# Reshaping a minibinder's interface with odorant binding protein 6

The starting design is a helical minibinder of 93 residues, modelled against odorant binding protein 6 from Mirini plant bugs.

Target sequence: MYDRFKLFALLALVVSCKSAPPEEPAECKLPESDSAELVKCCKLNVVLDEMADSVGECMKLVKGKPEKGPPVPEGFDCMDTCVFSKLGFAANNKLDAEKLTKKFSELFKGDWSALSDSTLKKCLPMAEGAKGSCASGADVFKFCIVRELYMNCPASSWTKSDLCKANVERLEKCPHSMPFLPGTGIKKN

Starting design: NLEKFLKKLGKDPEGPKKFLKFIFEGLKDKFDDEDEQNELFDKLTADEENIKRLRVIITLTVEELEKNPDDKEEIFKKVMVLLFIMLGFPIKN

The predicted pose of the binder on its target:
């Protein structure tokens, strides 16, 4: 027979899972004064030359969809989708897994090469399964990539310090925390 | 000079907003009109977490300029990538 104590425990679990935007636990909070130093813990030297131009173009398009008028470019309503689309990594509000796999294999060499497949195997399903701000899941994918590469940073690119070690330990305890973003990760309107 | 300007922004309570305006002025293609630029600016800076993230970006930009003072174009590309990685872009239909 289900008793009152089990019902209370079930209700406590439901309250704990409520979708209200909870404040991060104190142990998961990023010290704001350390954010710039925390960026430097992992020396990620992968930069796409065309990304800066795509970001600039997408920033000029990021203003909300017109109420009426002709169809707008893909990603007009989402910065991350717009950038990924211009780079050829998204179409029809979907990430292009084949093009991302090819690009990652070209970008991640040497000590980084082992992370190409493992990062995509984790982050592509999260983008498809998650309901983010972008219909394509590009925002979820972007933040998953940032977190995954940071936490698995090759030793040759890693800064050995107490600050950096403590940050990885924080991230291990806090599955929704970001490595160096003050506040919460993914923004919603 | 640019490094001194950005160092002052790092200590300025309005530094994040002034930095974003500076970036908008430096964009390769200009906005079609001033109202469009101002609306995007207002949406981005209304989010206090974006203000905090812009402060981090200023700090990183100053450090990169100290290390590579002649690489302004490459530093600007890195700043654009940092904006993409770190800012929240609240877009709604």
């Amino acid at each position: 027979m289900y008793d009152r104590f089990k019902l209370f425990a079930l209700l406590a679990l439901v309250v704990s899972c409520k979708s209200a935007p909870p404040e991060e636990p104190a142990e998961c909070k990023l010290p704001e004064s350390d954010s710039a130093e925390l960026v430097k813990c992992c020396k990620l030297n992968v930069v796409l030359d065309e990304m800066a131009d795509s970001v600039g173009e997408c920033m000029k398009l990021v203003k909300g969809k017109p109420e009426k008028g002709p169809p707008v470019p893909e990603g007009f309503d989402c910065m991350d989708t717009c950038v990924f689309s211009k780079l050829g990594f998204a179409a029809n509000n979907k990430l292009d897994a084949e093009k991302l796999t090819k690009k990652f294999s070209e970008l991640f060499k040497g000590d980084w090469s082992a992370l190409s497949d493992s990062t995509l195997k984790k982050c592509l399903p999260m983008a498809e399964g998650a309901k983010g701000s972008c219909a394509s899941g590009a925002d979820v994918f972007k933040f998953c990539i940032v977190r995954e590469l940071y936490m698995n940073c090759p030793a040759s690119s890693w800064t050995k310090s107490d600050l950096c070690k403590a940050n990885v330990e924080r991230l291990e305890k806090c599955p929704h925390s970001m490595p160096f973003l003050p506040g919460t990760g993914i923004k919603k309107n | 000079n640019l490094e001194k300007f950005l160092k002052k922004l790092g200590k300025d309570p309005e530094g994040p907003k002034k930095f974003l305006k500076f970036i908008f002025e430096g964009l390769k293609d200009k906005f079609d009109d001033e109202d469009e630029q101002n609306e995007l600016f207002d949406k981005l800076t209304a989010d206090e977490e974006n203000i905090k993230r812009l402060r981090v970006i200023i700090t990183l930009t100053v450090e990169e300029l100290e290390k590579n003072p002649d690489d302004k174009e490459e530093i600007f590309k890195k700043v654009m990538v940092l904006l993409f990685i770190m800012l929240g872009f609240p877009i709604k239909n």

The binder's fifth helix lays M80, V81, L83 and F84 against a largely nonpolar patch around target M51, A52, V55 and M59. Its fourth helix runs past target A36, V39 and the loop at L181 and P182. Binder E36, D47, K52 and E63 form salt bridges with target K63, K187, E32 and K40, respectively.

All structures and changes in binding described here come from computation, not from lab measurement. Each variant is built on the best design so far and compared with it.

## The fifth helix and its nonpolar patch

F84H/I91V is predicted to be a much worse binder. Binder F84 packs among target M51, V55, D80, V83, F84 and K142. Histidine hydrogen-bonds to target D80 but loses target F84 and K142, and the pose shifts, while V91 settles against target C78. A polar ring may suit this site poorly, though either edit could contribute.

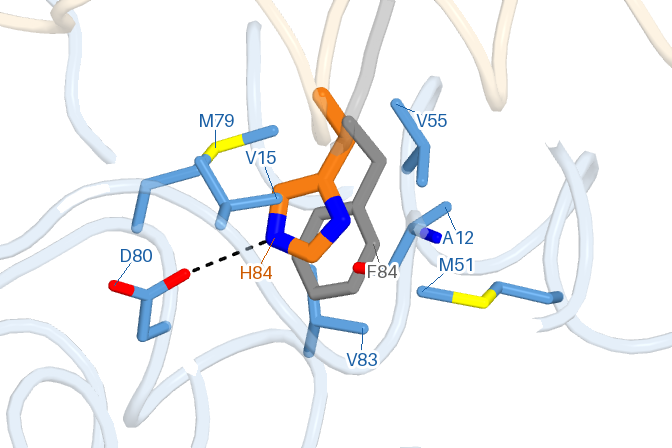
F84H near target M51, V55, D80 and V83, with the old side chain gray, the new one orange and target residues blue. Here and below, any dashes link polar atoms that lie close in one sampled model; a bond that most other predictions lack is treated as absent in the text.

Predicted binding improves with D29E/M80L, which becomes the best design so far. Binder position 29 has no steady contact before or after. Leucine at 80 keeps target A52 and V55 but releases M59, which binder L27 picks up. The branched side chain may fit more neatly, but its effect cannot be separated from its partner's.

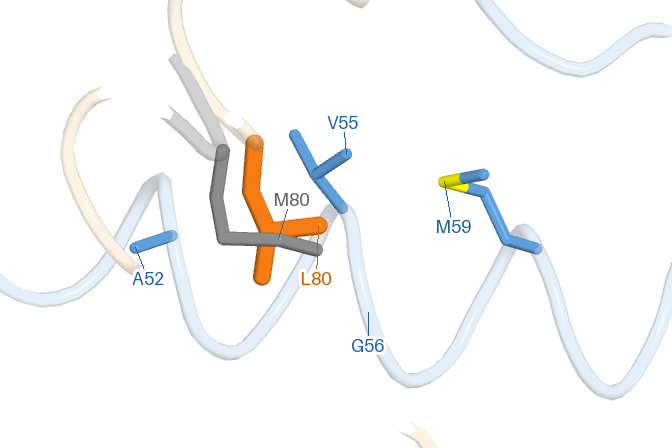
M80L beside target A52, V55, G56 and M59.

The model suggests that F84Y/F89T lowers affinity. Tyrosine hydrogen-bonds to target D80 but gives up target M51 and F84, and the backbone bond to K142. T89 keeps target M79 and adds C78. The pose shifts, and the new polar contact apparently fails to repay the lost packing.

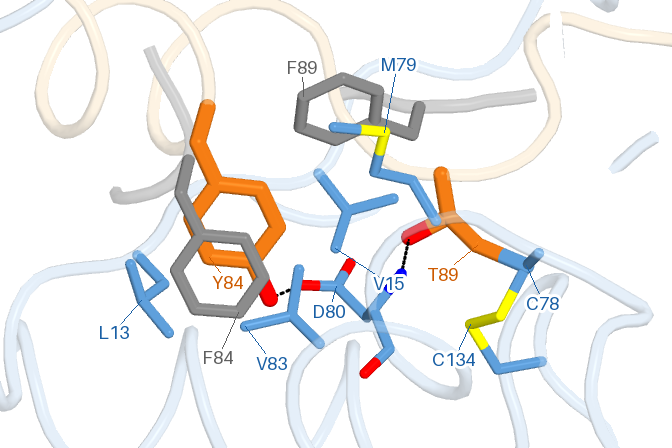
F84Y/F89T with target C78, M79, D80 and V83.

## The fourth helix and neighboring sites

R53M/F84Q is expected to weaken the complex greatly. Binder R53 normally hydrogen-bonds to the backbone of target P182 and T184, which methionine's side chain cannot do, and glutamine removes the aromatic ring at 84. No reliable placement emerges, so the new contacts are unknown.

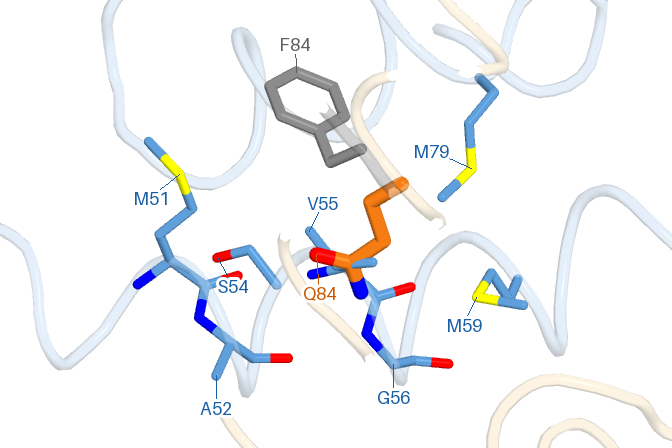
F84Q, laid onto the earlier design's pose, near target M51, V55, M59 and M79.

The computed effect of N38A/E49D/K52Y is unfavorable. Binder position 38 only grazes the target to begin with. The shorter D49 loses the salt bridge to target K187 and the hydrogen bond to T184. Y52 trades a salt bridge with target E32 for packing on L30 and a hydrogen bond to S35. Losing both charge pairs may outweigh these gains.

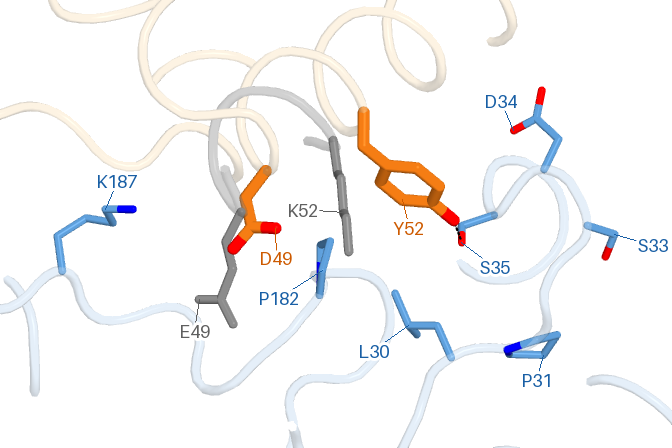
K52Y and E49D among target L30, S35, P182 and K187.

Against the best design so far, L60Q/L87F is predicted to bind far worse. Glutamine at 60 keeps target V39 but loses A36. F87 reaches target M59 and M79 in a shifted pose, without the backbone hydrogen bond that binder L87 makes to target K142. Both leucines plausibly help seat the binder.

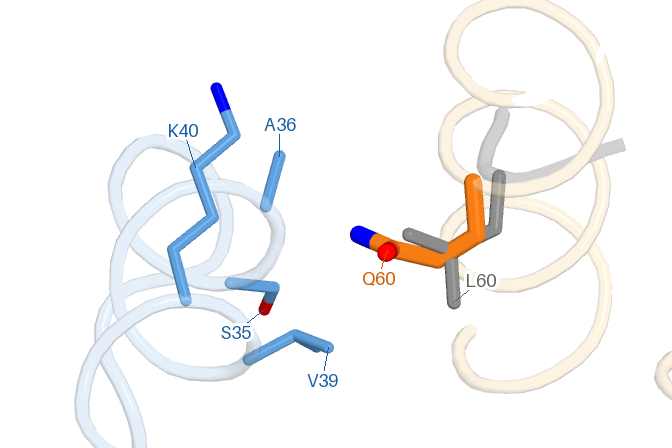
L60Q beside target S35, A36, V39 and K40.

D35L/E49M/L80M is probably a neutral change, by the prediction. L35 just brushes target K60, and M80 covers target A52 and V55 as leucine does. M49 loses the salt bridge to target K187, while binder D33 and K77 gain bridges to target K60 and D49. Neither E49 nor L80 therefore looks indispensable, and the earlier leucine stays.

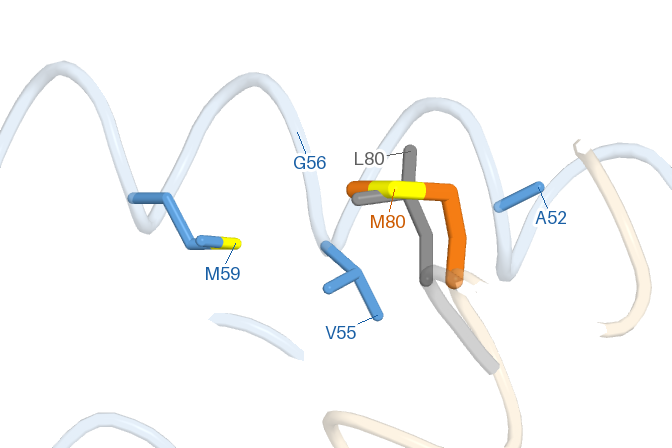
L80M beside target A52, V55, G56 and M59.

Modelled binding worsens sharply with V56H/E63F/F89I. H56 leaves target A36 for P182, F63 packs on target K40 without the salt bridge, and I89 moves from target M79 to M178. The pose shifts, perhaps because two bulky rings now sit where the fourth helix lies close to the target.

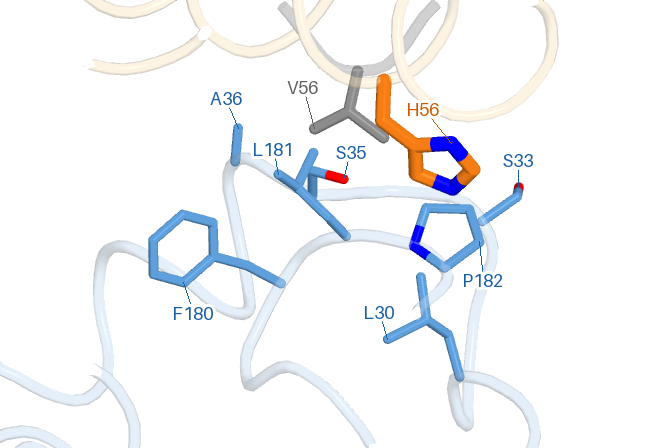
V56H near target S35, A36, L181 and P182.

The model puts affinity far lower with E49K/L80Q. K49 replaces the acidic partner of target K187 with a like charge and makes only glancing contact. Q80 still meets target A52 and V55, but brings a polar amide to a nonpolar surface. Either mismatch could explain the shifted pose and the loss.

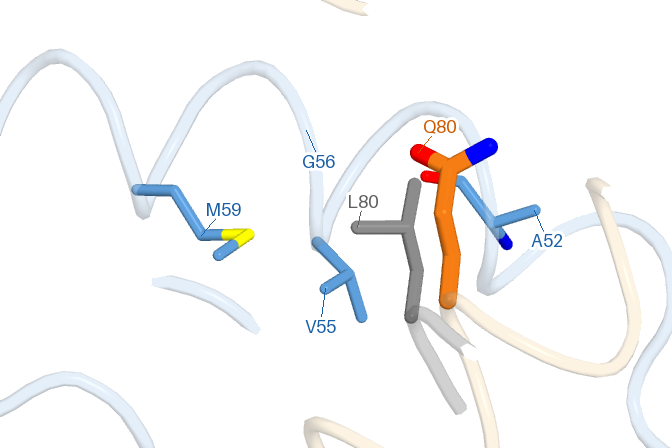
L80Q beside target A52, V55, G56 and M59.

## The binder's tail and the fifth helix

F84Y/L87F is expected to weaken the complex substantially. Y84 again hydrogen-bonds to target D80 while losing target M51 and F84, although its backbone bond to K142 survives. F87 loses its own bond to that lysine and hardly reaches it. Binder I91 gains packing in the shifted pose, apparently too little to compensate.

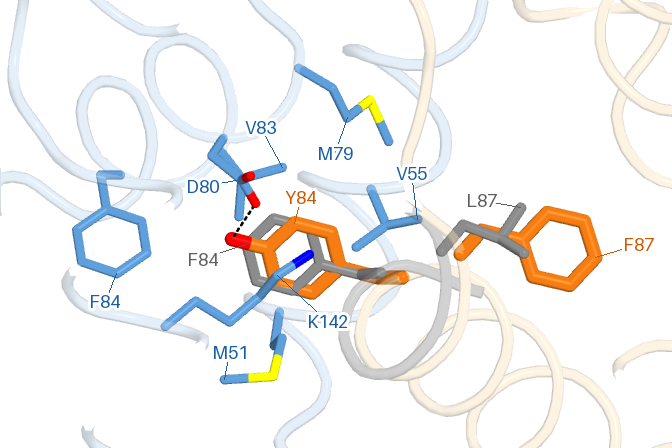
F84Y/L87F with target M51, D80, F84 and K142.

R53W/L87D/K92Y has a strongly unfavorable predicted effect. The binder adopts a different pose, with W53 on target L13, S16 and L181, and Y92 on target P70 instead of D77. D87 forms a salt bridge with target K142, but an attractive local pair means little when the wider interface is rearranged.

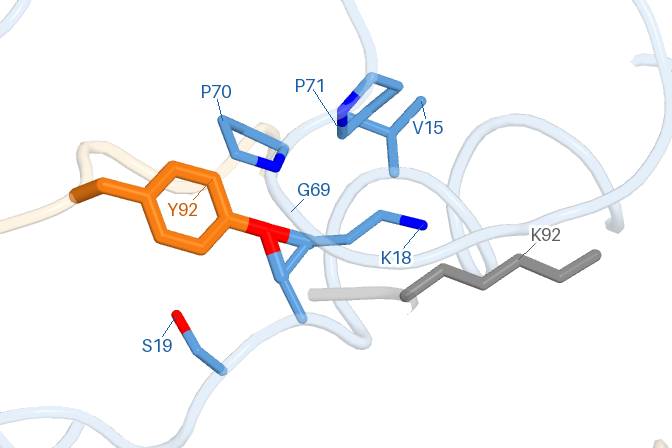
K92Y near target G69, P70 and P71, with the old binder laid onto the new pose.

Compared with the best design so far, R53E/E63A/F84M binds far worse in the model. The edits reverse the charge facing the target's P182 loop, remove the partner of target K40 and replace the ring at 84 with a flexible chain. The binder finds no dependable pose, and the blame cannot be divided.

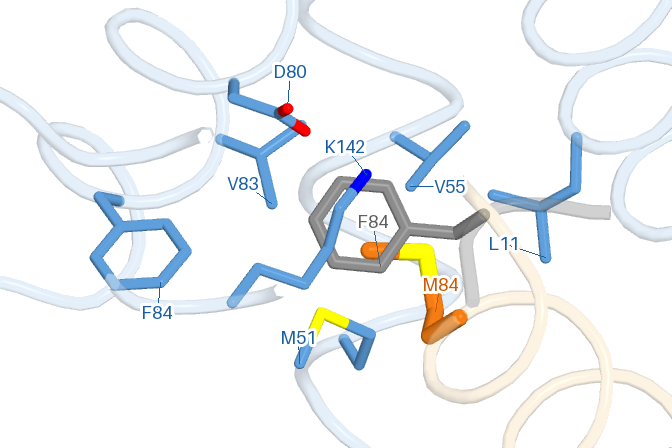
F84M with target M51, V55, V83, F84 and K142.

V81W/K92E is predicted to be a worse binder. Binder V81 touches target M51 and A52, whereas tryptophan keeps only M51, suggesting that extra bulk finds no extra surface. E92 leaves target D77, possibly through charge repulsion, and the pose shifts.

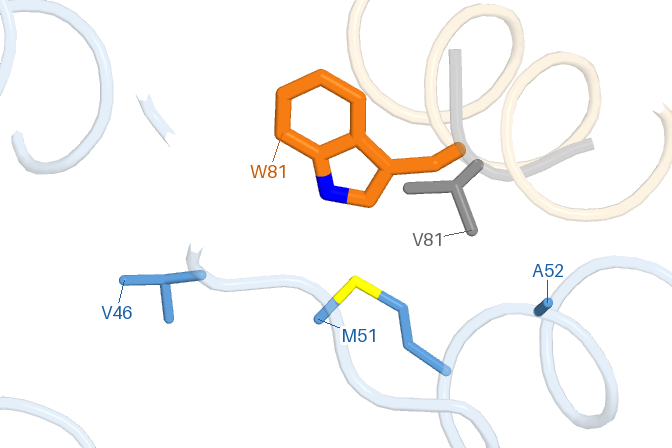
V81W beside target V46, M51 and A52.

Computed binding worsens with N38E/D47Y/I91L. E38 has no lasting contact, and L91 moves from target S133 to D77 and C78 as the pose shifts. Y47 still lies against target K187 but cannot form aspartate's salt bridge, a plausible source of the loss.

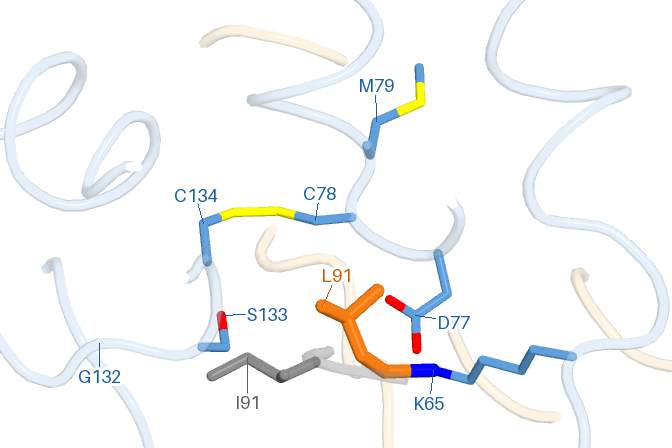
I91L near target D77, C78 and S133.

The model suggests a large drop in affinity with E29S/E49L/F84A. Position 29 remains out of contact, and L49 packs on target P182 and G183 just as methionine did in a neutral variant. That points toward A84, which keeps the backbone bond to target K142 but packs only on V55.

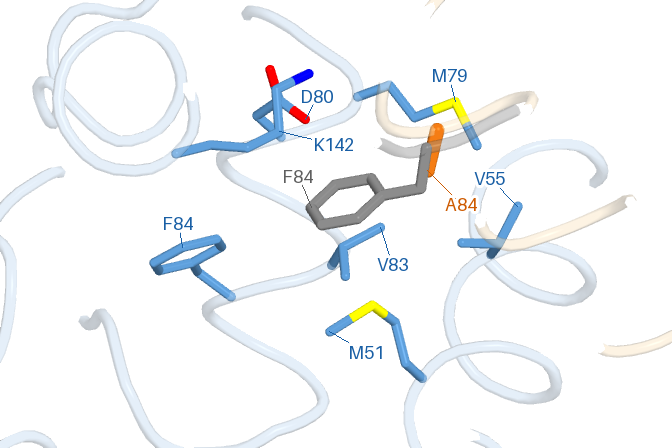
F84A with target M51, V55, V83, F84 and K142.

F84L/I85A is expected to leave the complex much weaker. L84 packs on target V55, M79 and V83 but misses target M51, F84 and K142, while A85 gives up isoleucine's contact with target F180. The pose shifts. Nonpolar character alone seems insufficient here, and size and shape probably matter too.

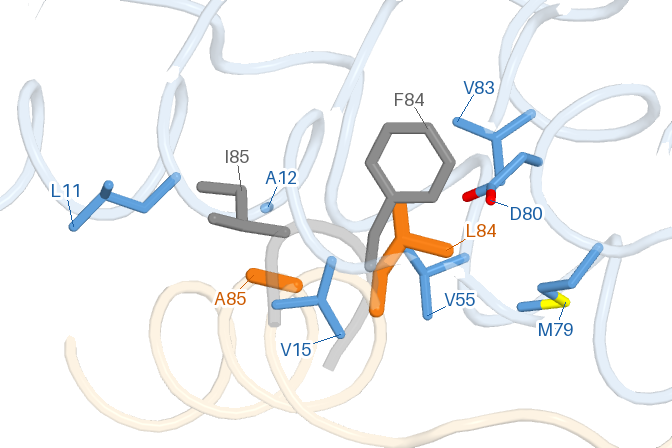
F84L/I85A near target V55, M79, D80 and V83.

## The rim of the interface

The predicted effect of L40V/F89M is about neutral, so neither edit is kept. V40 moves from target M59 to K63, and binder I23 takes up M59 in a shifted pose. M89 keeps packing on target M79 and adds a hydrogen bond between their backbones, suggesting that this site can do without a ring.

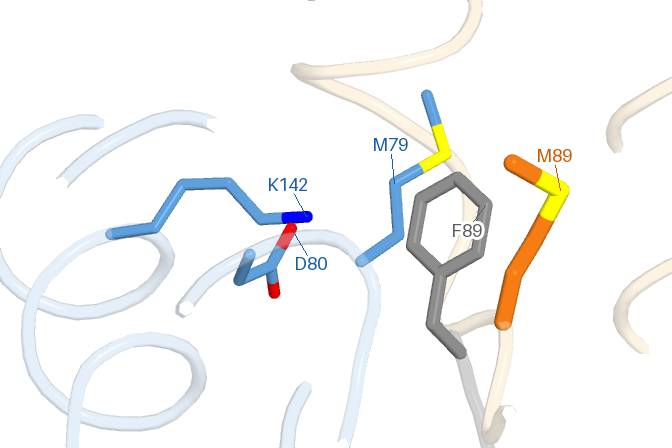
F89M beside target M79, D80 and K142.

Versus the best design so far, L20I/E74Q/G88A is predicted to bind better, and it is carried forward. I20 and A88 make no steady contact, and Q74 merely skims target V47. The pose shifts, bringing binder F24, K30 and F31 onto target K63, while binder K52 loses its salt bridge to target E32. Q74 removes a charge that neared target D49 in some earlier poses, which may help, but the edited residues' contacts do not explain the gain.

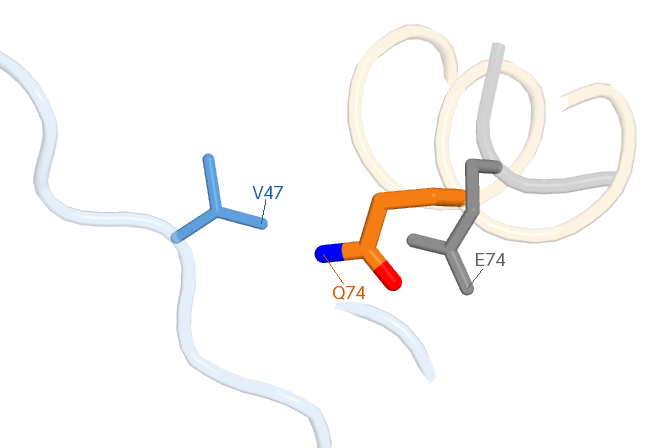
E74Q beside target V47.

## What this target wants from a binder

The best design overall carries L20I/D29E/E74Q/M80L/G88A. It has a confidently modelled interface and is predicted to bind far better than the start.

Final design: NLEKFLKKLGKDPEGPKKFIKFIFEGLKEKFDDEDEQNELFDKLTADEENIKRLRVIITLTVEELEKNPDDKEQIFKKVLVLLFIMLAFPIKN

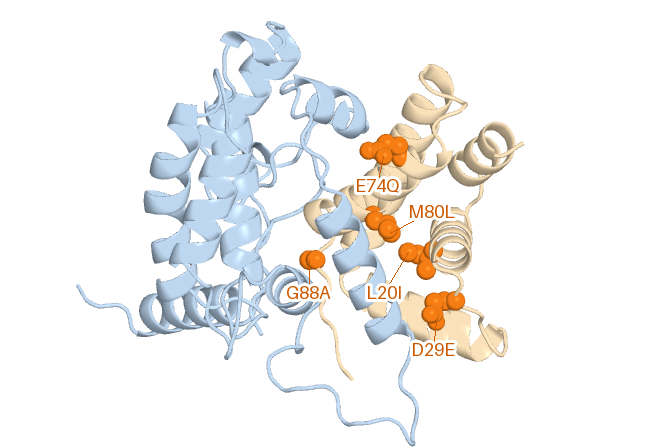
The whole final complex, with the target pale blue, the binder pale orange and side chains that differ from the start as orange spheres.

The predictions favor phenylalanine at binder position 84, among target M51, V55, V83 and F84. Every variant replacing it fares worse, although each includes other edits. Around it, they favor leucine or methionine at 80, compact valine at 81, and a long nonpolar side chain at 89 against target M79. Binder L87 is best left in place, with its backbone bonded to target K142.

On the fourth helix, they favor R53 for hydrogen bonds to the target's loop backbone, and modest nonpolar side chains at 56 and 60. At the rim, they favor acidic residues facing the target's lysines: binder D47 at K187, E63 at K40, and E29 and E36 at K63. The salt bridges from binder positions 49 and 52 appear dispensable.

The changes to avoid, going by these grouped edits, are polar groups in the nonpolar patch, bulky rings at binder positions 56, 81 and 87, and a positive charge facing target K187. A new hydrogen bond or salt bridge is a poor trade when it costs the central packing.